Engineer: The target is a VOC family protein from Actinomycetes: MSLDAKMITVDCAEPRKLAAWWAEVLDTEIAQDFGGEFVIVGAQPLVLGFQHVPEPRQVKNRVHVDFHTEDRPTEVDRLVELGASVVGEHSAGPLTWTVLRDPEGNEFCVAG

The starting binder is an antibody Fv: VH: EVKLLESGGGLVKPGGSLKLSCTASGITDNKYDMSWVRQIPEKRLEWVASILNDGLPFYPDSVAGRFTISRDNVRNILYLQMSSLRSEDTALYYCARGSDFEYWGQGTLVTVSS VL: DIVMTQAAFSNPVTLGTSASISCRSTKSLLFRGVADILYWYLQKPGQSPQLLIYQGSNRYSGVPNRFSSSGSGTDFTLRISRVEAEDVGVYYCAQNLIFTSTFGGGTKLEIK

Predicted structure:
Amino acid sequence: MSLDAKMITVDCAEPRKLAAWWAEVLDTEIAQDFGGEFVIVGAQPLVLGFQHVPEPRQVKNRVHVDFHTEDRPTEVDRLVELGASVVGEHSAGPLTWTVLRDPEGNEFCVAG
Amino acid sequence: EVKLLESGGGLVKPGGSLKLSCTASGITDNKYDMSWVRQIPEKRLEWVASILNDGLPFYPDSVAGRFTISRDNVRNILYLQMSSLRSEDTALYYCARGSDFEYWGQGTLVTVSS
Amino acid sequence: DIVMTQAAFSNPVTLGTSASISCRSTKSLLFRGVADILYWYLQKPGQSPQLLIYQGSNRYSGVPNRFSSSGSGTDFTLRISRVEAEDVGVYYCAQNLIFTSTFGGGTKLEIK
Repeated sequence: MSLDAKMITVDCAEPRKLAAWWAEVLDTEIAQDFGGEFVIVGAQPLVLGFQHVPEPRQVKNRVHVDFHTEDRPTEVDRLVELGASVVGEHSAGPLTWTVLRDPEGNEFCVAG
Repeated sequence: EVKLLESGGGLVKPGGSLKLSCTASGITDNKYDMSWVRQIPEKRLEWVASILNDGLPFYPDSVAGRFTISRDNVRNILYLQMSSLRSEDTALYYCARGSDFEYWGQGTLVTVSS
Repeated sequence: DIVMTQAAFSNPVTLGTSASISCRSTKSLLFRGVADILYWYLQKPGQSPQLLIYQGSNRYSGVPNRFSSSGSGTDFTLRISRVEAEDVGVYYCAQNLIFTSTFGGGTKLEIK
């Protein structure tokens, strides 16, 4: 028997609000809502969980999600219009990616 | 008013295959999770498969690798492809809508017998 | 795996009095410390199941307040006050999470 990854859980201040934002980003809906304290969104190949914590984020995330898209500049513009902020753009050889923050300041990457 | 109608049940031999369908009408928001739940007559209900509106599926070990859930969100149709059928798969198969199983169809009977 | 256990029959009750139906699980149903993933369904004779109670003690829309669920963790009770003839059927408890669902064997409500 081995470990199977099922969920990435994001600690956050407002699980419903952040989950709804990510659901819109991913063109999906909230899958399950446990009284606003824990909220689940499908994110293929697994799910995202959003867990209420009282502690504010104080440092850069030590784990973040990397997305791929066919047209990175267009997708980044859409994400900013939805409320993300751009941290920076980076390259390593032929690979280019943009680092963004979601509305609660969690960093994630979009490549493509 | 949400209405769910299952179809595609019937008699099939062990080792055979069958594809079930569930059509949804009424409230047409196809962004809800959908599931299949089966019931052996006068016995407990058994969850068989779920699919999130983004297409991410989940199965119990009892059917994993044999059953495939899928959906057509444009036509509001849920499918269950069953293969390698066994006598213990004989049941009335319901489709259900929502993560809490808020809406249920009438069921379609699958009989697996020699 | 979680096993949900119910007695096959309730204690017989007189119309207008209260009934109680018990459900036990082999593992705690308290999800992430925030909600019991405990559900109750009623299957009336010749009908499909219908949702009564979701996520511990929440009544589904349209369910009369004479239905209530109590308990936490591994032991749960559905209480039906002022039992009516229309309440006849089989009551199923279940644990229900998007990754998996497990139903109890059902308890038939019996009227004297």

Where do they meet?

Analyst: Mostly along target strands and loops. The heavy loops cover target Asp27 to Gln32 and Gly42 to Leu46. The light loops surround target Phe34 and touch Phe38, while light Phe99 rests against target Lys6, Met7 and Val47. All structures and outcomes here are computed, and no experiment supports them. Numbering runs sequentially along each chain rather than following an antibody scheme.

Engineer: What happens with heavy aspartate 33 to glutamate and heavy aspartate 54 to asparagine?

Analyst: The pair is predicted to be neutral, so the starting design remains the current lead. Heavy Asp33 only grazes target Ala31, whereas Glu33 forms a backbone hydrogen bond to target Glu29. Heavy 54 exchanges a hydrogen bond to the backbone of target Ala43 for one to Gly42 and engages Gln44 more closely. These rearrangements bring no net gain.

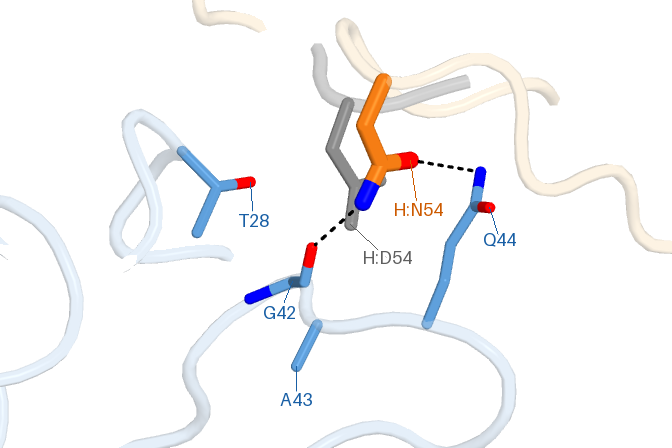
Heavy aspartate 54 (gray) to asparagine (orange), with target Thr28, Gly42, Ala43 and Gln44 in blue. Dashes in these pictures mark polar contacts in a single prediction; the discussion ignores those that don't recur across predictions.

Engineer: And light phenylalanine 31 to leucine with light tyrosine 39 to asparagine?

Analyst: That variant is a poorer predicted binder. Light Leu31 still touches target Phe34 and Phe38, while light 39 loses a marginal contact with target Gln32. Leucine may fit those rings less well than another aromatic does, but either substitution could be responsible.

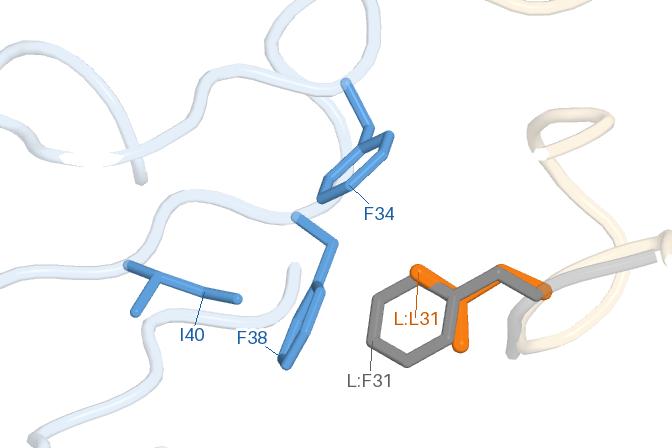
Light phenylalanine 31 to leucine, beside target Phe34, Phe38 and Ile40.

Engineer: What about light phenylalanine 31 to glutamate and light valine 34 to tryptophan?

Analyst: The calculation disfavors it. Light Trp34 keeps valine's contact with target Glu37 and reaches Phe34 and Phe38, but light Glu31 has no stable contact, and light Ala35 loses target Phe34. A carboxylate probably suits this aromatic patch poorly, though the tryptophan's bulk may also contribute.

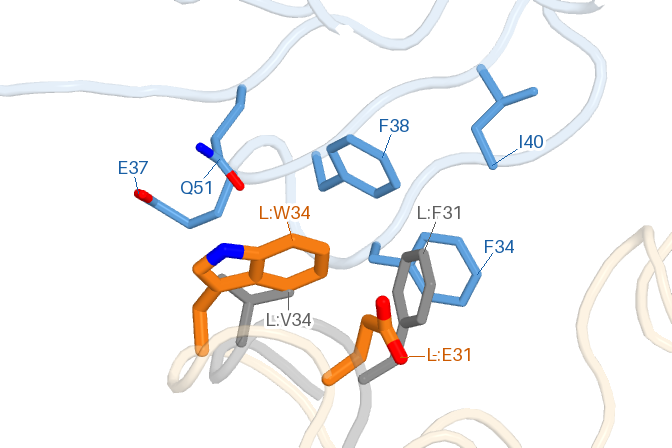
Light phenylalanine 31 to glutamate and valine 34 to tryptophan, near target Phe34, Glu37 and Phe38.

Engineer: How does heavy leucine 56 to serine fare?

Analyst: It is predicted to be deleterious. The leucine lies against target Pro45 and Leu46; serine gives that up for a hydrogen bond to the backbone of target Ala43. Nonpolar packing appears to be worth more here than the polar bond.

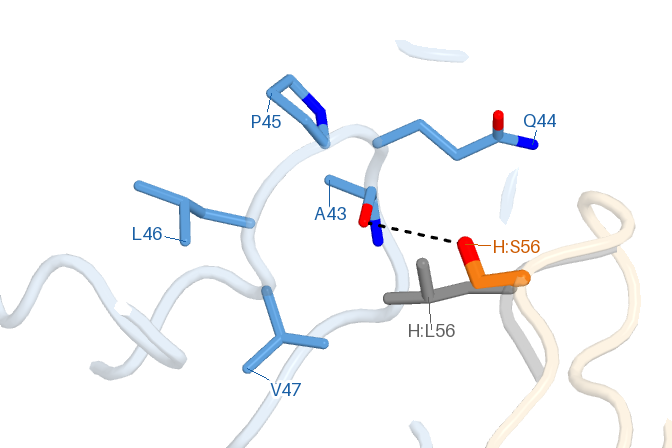
Heavy leucine 56 to serine, with target Ala43 through Val47.

Engineer: And heavy asparagine 53 to aspartate with heavy serine 99 to phenylalanine?

Analyst: It is about level by the score and is not kept. Heavy 53 goes from a glancing contact to a hydrogen bond with target Thr28. Heavy Phe99 still touches target Gln32 but loses serine's bond to the backbone of target Ala31, and heavy Asp29 now sits near the like charge of target Glu29. Gains and losses may cancel.

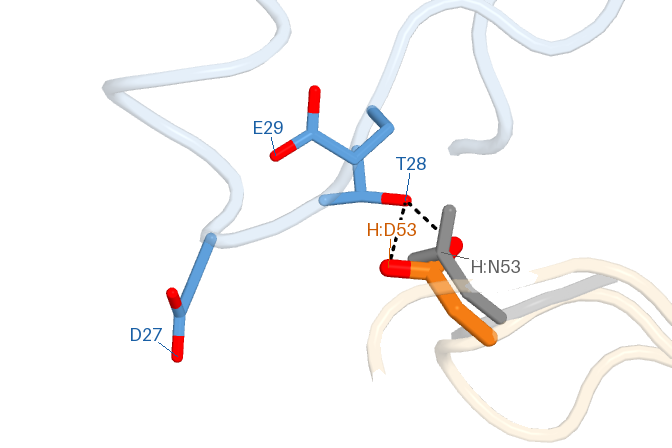
Heavy asparagine 53 to aspartate, beside target Asp27, Thr28 and Glu29.

Engineer: What does heavy aspartate 33 to threonine do?

Analyst: It is predicted to be beneficial, and this variant becomes the current lead. Where aspartate hardly reaches the target, threonine hydrogen-bonds to target Glu29 through both backbone and side chain. Heavy Lys31 also settles against target Asp27 and Thr28. A small hydroxyl donor plausibly suits the target's carboxylate better than another acid does.

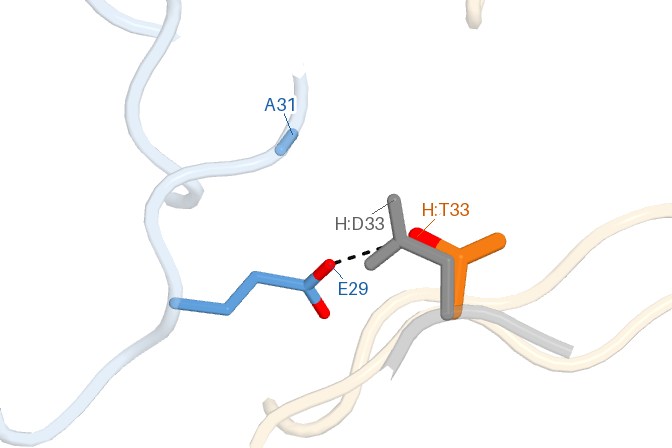
Heavy aspartate 33 to threonine, with target Glu29 and Ala31.

Engineer: From there, what about heavy threonine 33 to arginine and heavy leucine 52 to isoleucine?

Analyst: The result is inferior by the score. Heavy Arg33 retains the backbone bond to target Glu29 but loses the side-chain bond, and no salt bridge replaces it. Heavy 52 shifts from target Glu29 to Gly42. An opposite charge nearby does not guarantee a pairing.

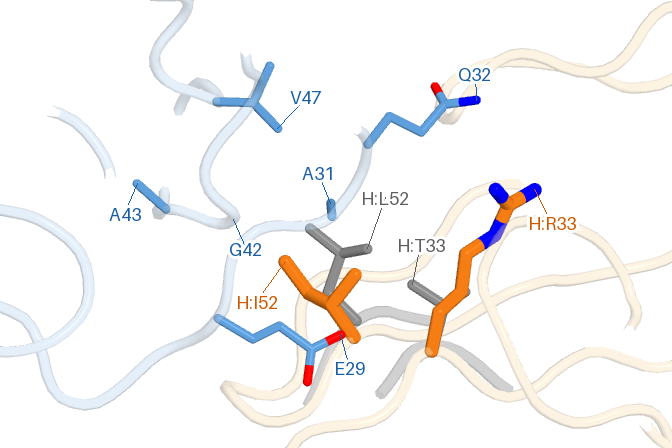
Heavy threonine 33 to arginine and leucine 52 to isoleucine, near target Glu29, Ala31 and Gly42.

Engineer: And heavy leucine 52 to isoleucine alone?

Analyst: That is also disfavored, so arginine need not explain the previous loss. Isoleucine keeps target Glu29 and adds Gly42, but heavy Asp54 loses its bond to target Ala43, and heavy Leu56 loses target Leu46. Branching closer to the backbone may disturb the rest of the loop.

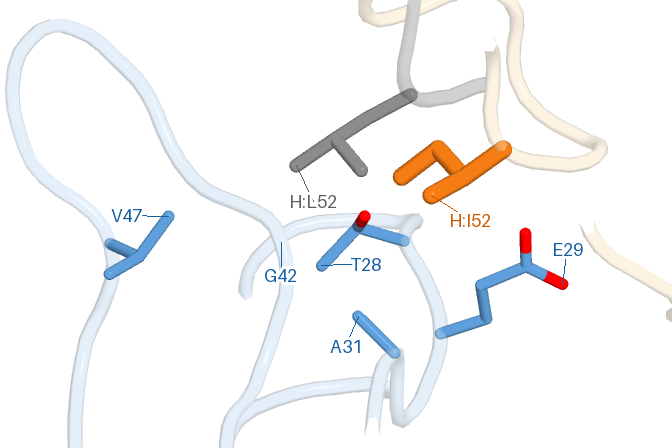
Heavy leucine 52 to isoleucine, among target Thr28, Glu29, Ala31, Gly42 and Val47.

Engineer: How about heavy asparagine 53 to phenylalanine with heavy proline 57 to lysine?

Analyst: This is a better predicted binder, and both substitutions join Thr33 in the current lead. Beforehand, heavy Asn53 hydrogen-bonds to target Thr28 and Glu29. Phenylalanine keeps the bond from its own backbone to target Glu29 and lays its ring against that residue. Heavy 57 has no lasting target contact either way. The gain could come from ring packing or from freeing the loop of proline's constraint.

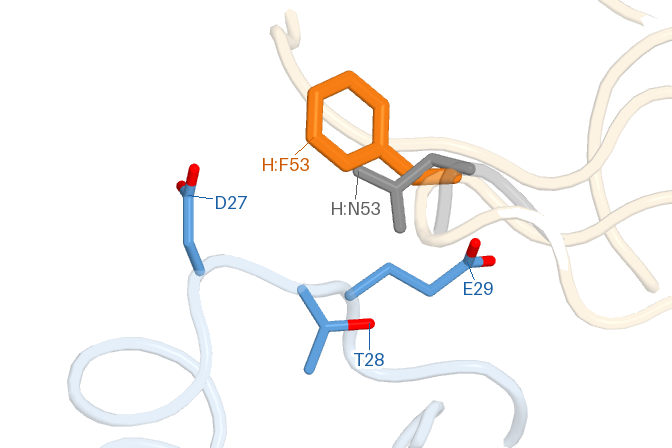
Heavy asparagine 53 to phenylalanine, beside target Asp27, Thr28 and Glu29.

Engineer: What of heavy aspartate 54 to isoleucine and heavy serine 99 to tyrosine?

Analyst: Together they are predicted to be deleterious. Heavy Ile54 adds contact with target Thr28 and Gly42, and heavy Tyr99 leans on target Ala31, but the hydrogen bonds to the backbones of target Ala43 and Ala31 disappear. Covering backbone polar groups without bonding to them may be costly.

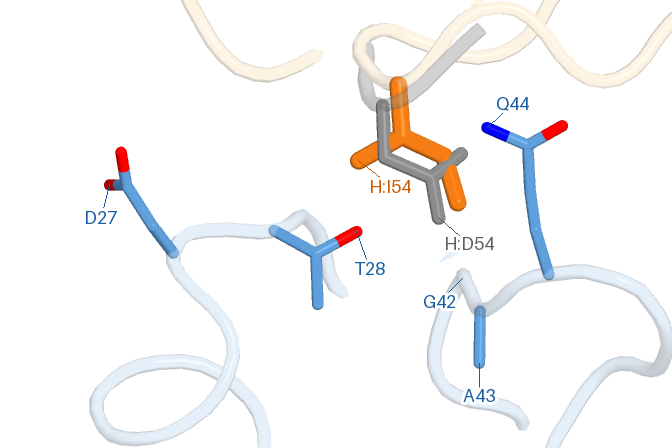
Heavy aspartate 54 to isoleucine, with target Thr28, Gly42, Ala43 and Gln44.

Engineer: And heavy serine 99 to glutamate with light tyrosine 39 to glycine?

Analyst: By the score, it is inferior to the current lead. Heavy Glu99 stays against target Gln32 but lacks serine's bond to target Ala31. Light Gly39 loses the faint contact with target Gln32, and removing the ring may also weaken support for nearby loops. The effects cannot be separated.

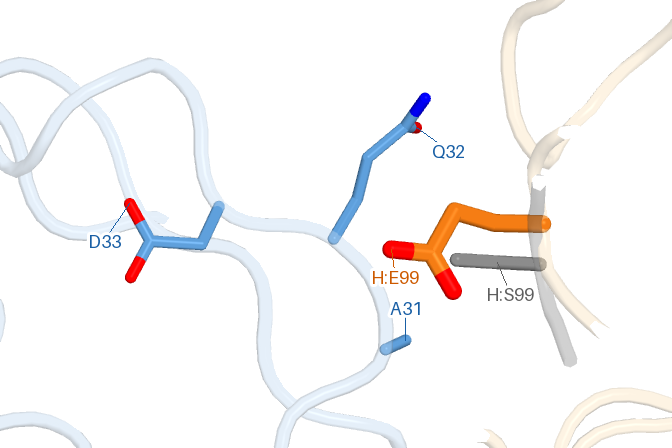
Heavy serine 99 to glutamate, near target Ala31, Gln32 and Asp33.

Engineer: What happens with heavy leucine 56 to tryptophan?

Analyst: It gives a poorer predicted binder. Leucine here touches target Leu46, while tryptophan spreads from target Ala43 to Val47. However, heavy Asp54 loses its bond to target Ala43, and light Leu97 and Phe99 lose target Phe34 and Met7, respectively. The large ring may nudge the whole Fv out of position.

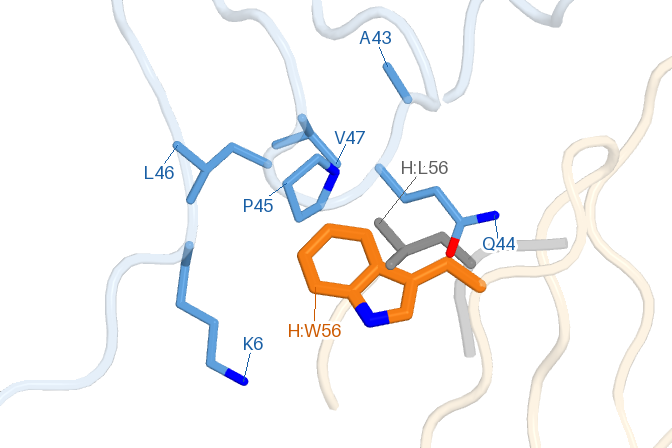
Heavy leucine 56 to tryptophan, with target Lys6 and Ala43 through Val47.

Engineer: And light arginine 32 to serine with light alanine 35 to glutamate?

Analyst: The calculation disfavors that pair. Light 32 trades packing against target Phe38 for a hydrogen bond to target Gln51, and light 35 still touches target Phe34. Losing arginine's long side chain, or placing an acid against an aromatic ring, could account for it.

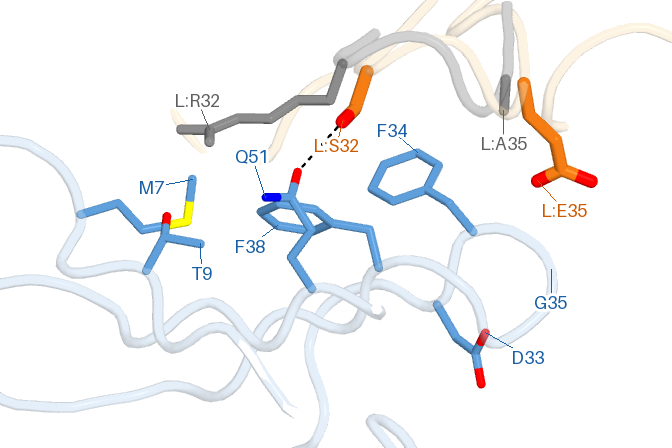
Light arginine 32 to serine and alanine 35 to glutamate, near target Phe34, Phe38 and Gln51.

Engineer: How about heavy aspartate 54 to asparagine with light asparagine 96 to leucine?

Analyst: The calculation favors it, and both enter the current lead. Heavy Asn54 gives up target Ala43, keeps its backbone bond to Gln44, and gains bonds to Thr28 and the Gly42 backbone, bridging two target segments. Light 96 goes from brushing target Gln32 to a backbone hydrogen bond with it. Heavy Asn54 also appears in the earlier neutral pair, so neither substitution can take sole credit.

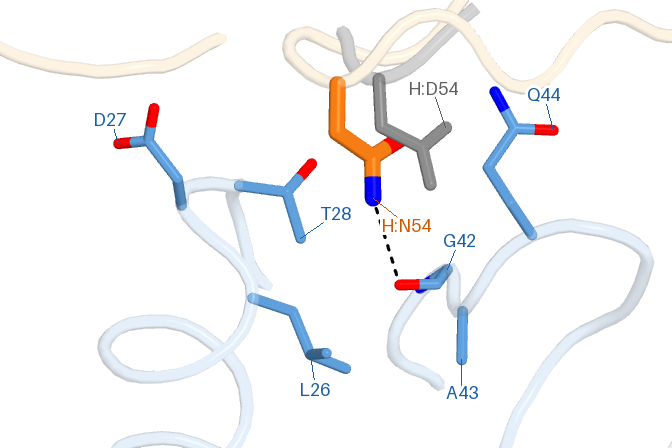
Heavy aspartate 54 to asparagine, among target Thr28, Gly42, Ala43 and Gln44.

Engineer: What about heavy phenylalanine 58 to isoleucine and light arginine 32 to valine?

Analyst: That is predicted to be strongly deleterious. Heavy 58 loses its contact with target Val47. Light Val32 still meets target Phe38 but cannot make the hydrogen bond that arginine now forms with target Gln51. Heavy Phe53 and Asn54 also lose interactions with target Thr28. Both replacements may be too short for their sites.

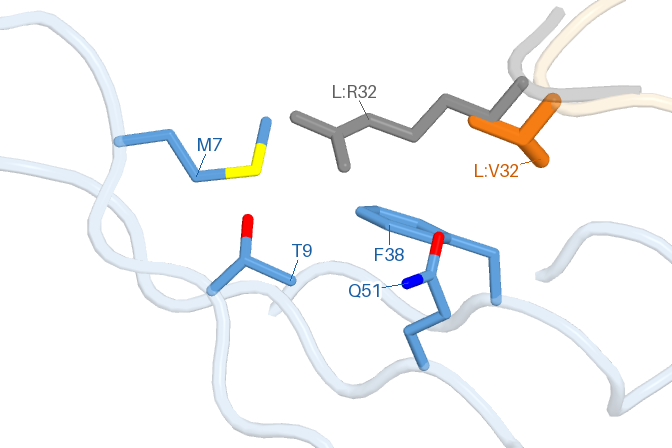
Light arginine 32 to valine, with target Met7, Thr9, Phe38 and Gln51.

Engineer: And heavy phenylalanine 53 to lysine with light glutamine 55 to threonine?

Analyst: It is a far poorer predicted binder. Heavy Lys53 replaces ring packing against target Asp27 and Thr28 with a salt bridge to Asp27, but heavy Lys31 loses its own bridge there, suggesting competition for one partner. Light Thr55 keeps target Phe34 but loses the bond to the backbone of target Asp33, probably for lack of reach.

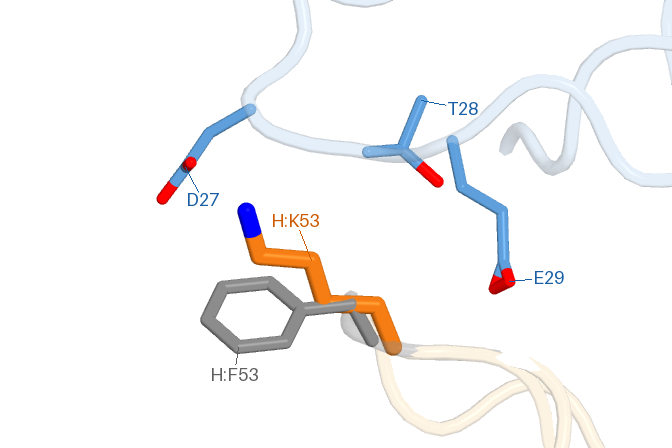
Heavy phenylalanine 53 to lysine, beside target Asp27, Thr28 and Glu29.

Engineer: Which design is best overall?

Analyst: The one carrying heavy Thr33, Phe53, Asn54 and Lys57 with light Leu96. It is far superior to the start by the score, and its interface is predicted with confidence: VH: EVKLLESGGGLVKPGGSLKLSCTASGITDNKYTMSWVRQIPEKRLEWVASILFNGLKFYPDSVAGRFTISRDNVRNILYLQMSSLRSEDTALYYCARGSDFEYWGQGTLVTVSS VL: DIVMTQAAFSNPVTLGTSASISCRSTKSLLFRGVADILYWYLQKPGQSPQLLIYQGSNRYSGVPNRFSSSGSGTDFTLRISRVEAEDVGVYYCAQLLIFTSTFGGGTKLEIK

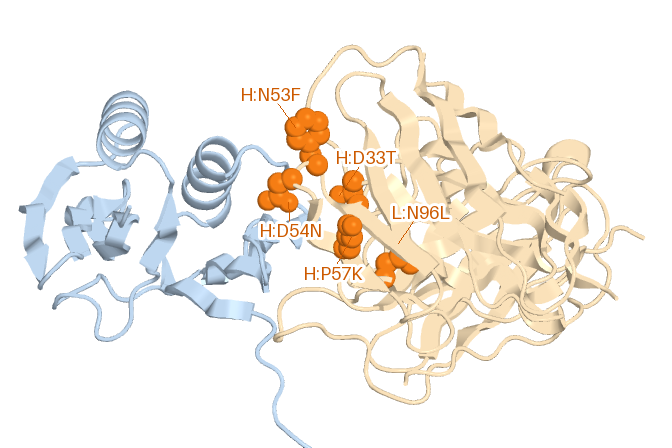
The final complex, with the target pale blue, the binder pale orange and the substituted side chains as orange spheres.

Engineer: What does this target want from a binder?

Analyst: Along target Asp27 to Glu29, the predictions favor lysine at heavy 31 and a small hydrogen-bond donor at heavy 33, where threonine is the only gain shown in isolation. Heavy Phe53 with Lys57, and heavy Asn54 with light Leu96, are favored as pairs.

They also favor leucines at heavy 52 and 56, aromatic rings at heavy 58 and light 99 against target Val47, and light Phe31 and the long Arg32 at the target's Phe34 and Phe38 patch. Heavy Ser99 and light Gln55 supply hydrogen bonds to the target backbone. Apart from the leucines, these preferences rest on paired substitutions or contacts alone.

The predictions disfavor variants that put acids beside the aromatic patch, isoleucine at heavy 52, a very small or very bulky residue at heavy 56, or a competing lysine near target Asp27. Added contact tends not to help when it costs existing hydrogen bonds to the target backbone.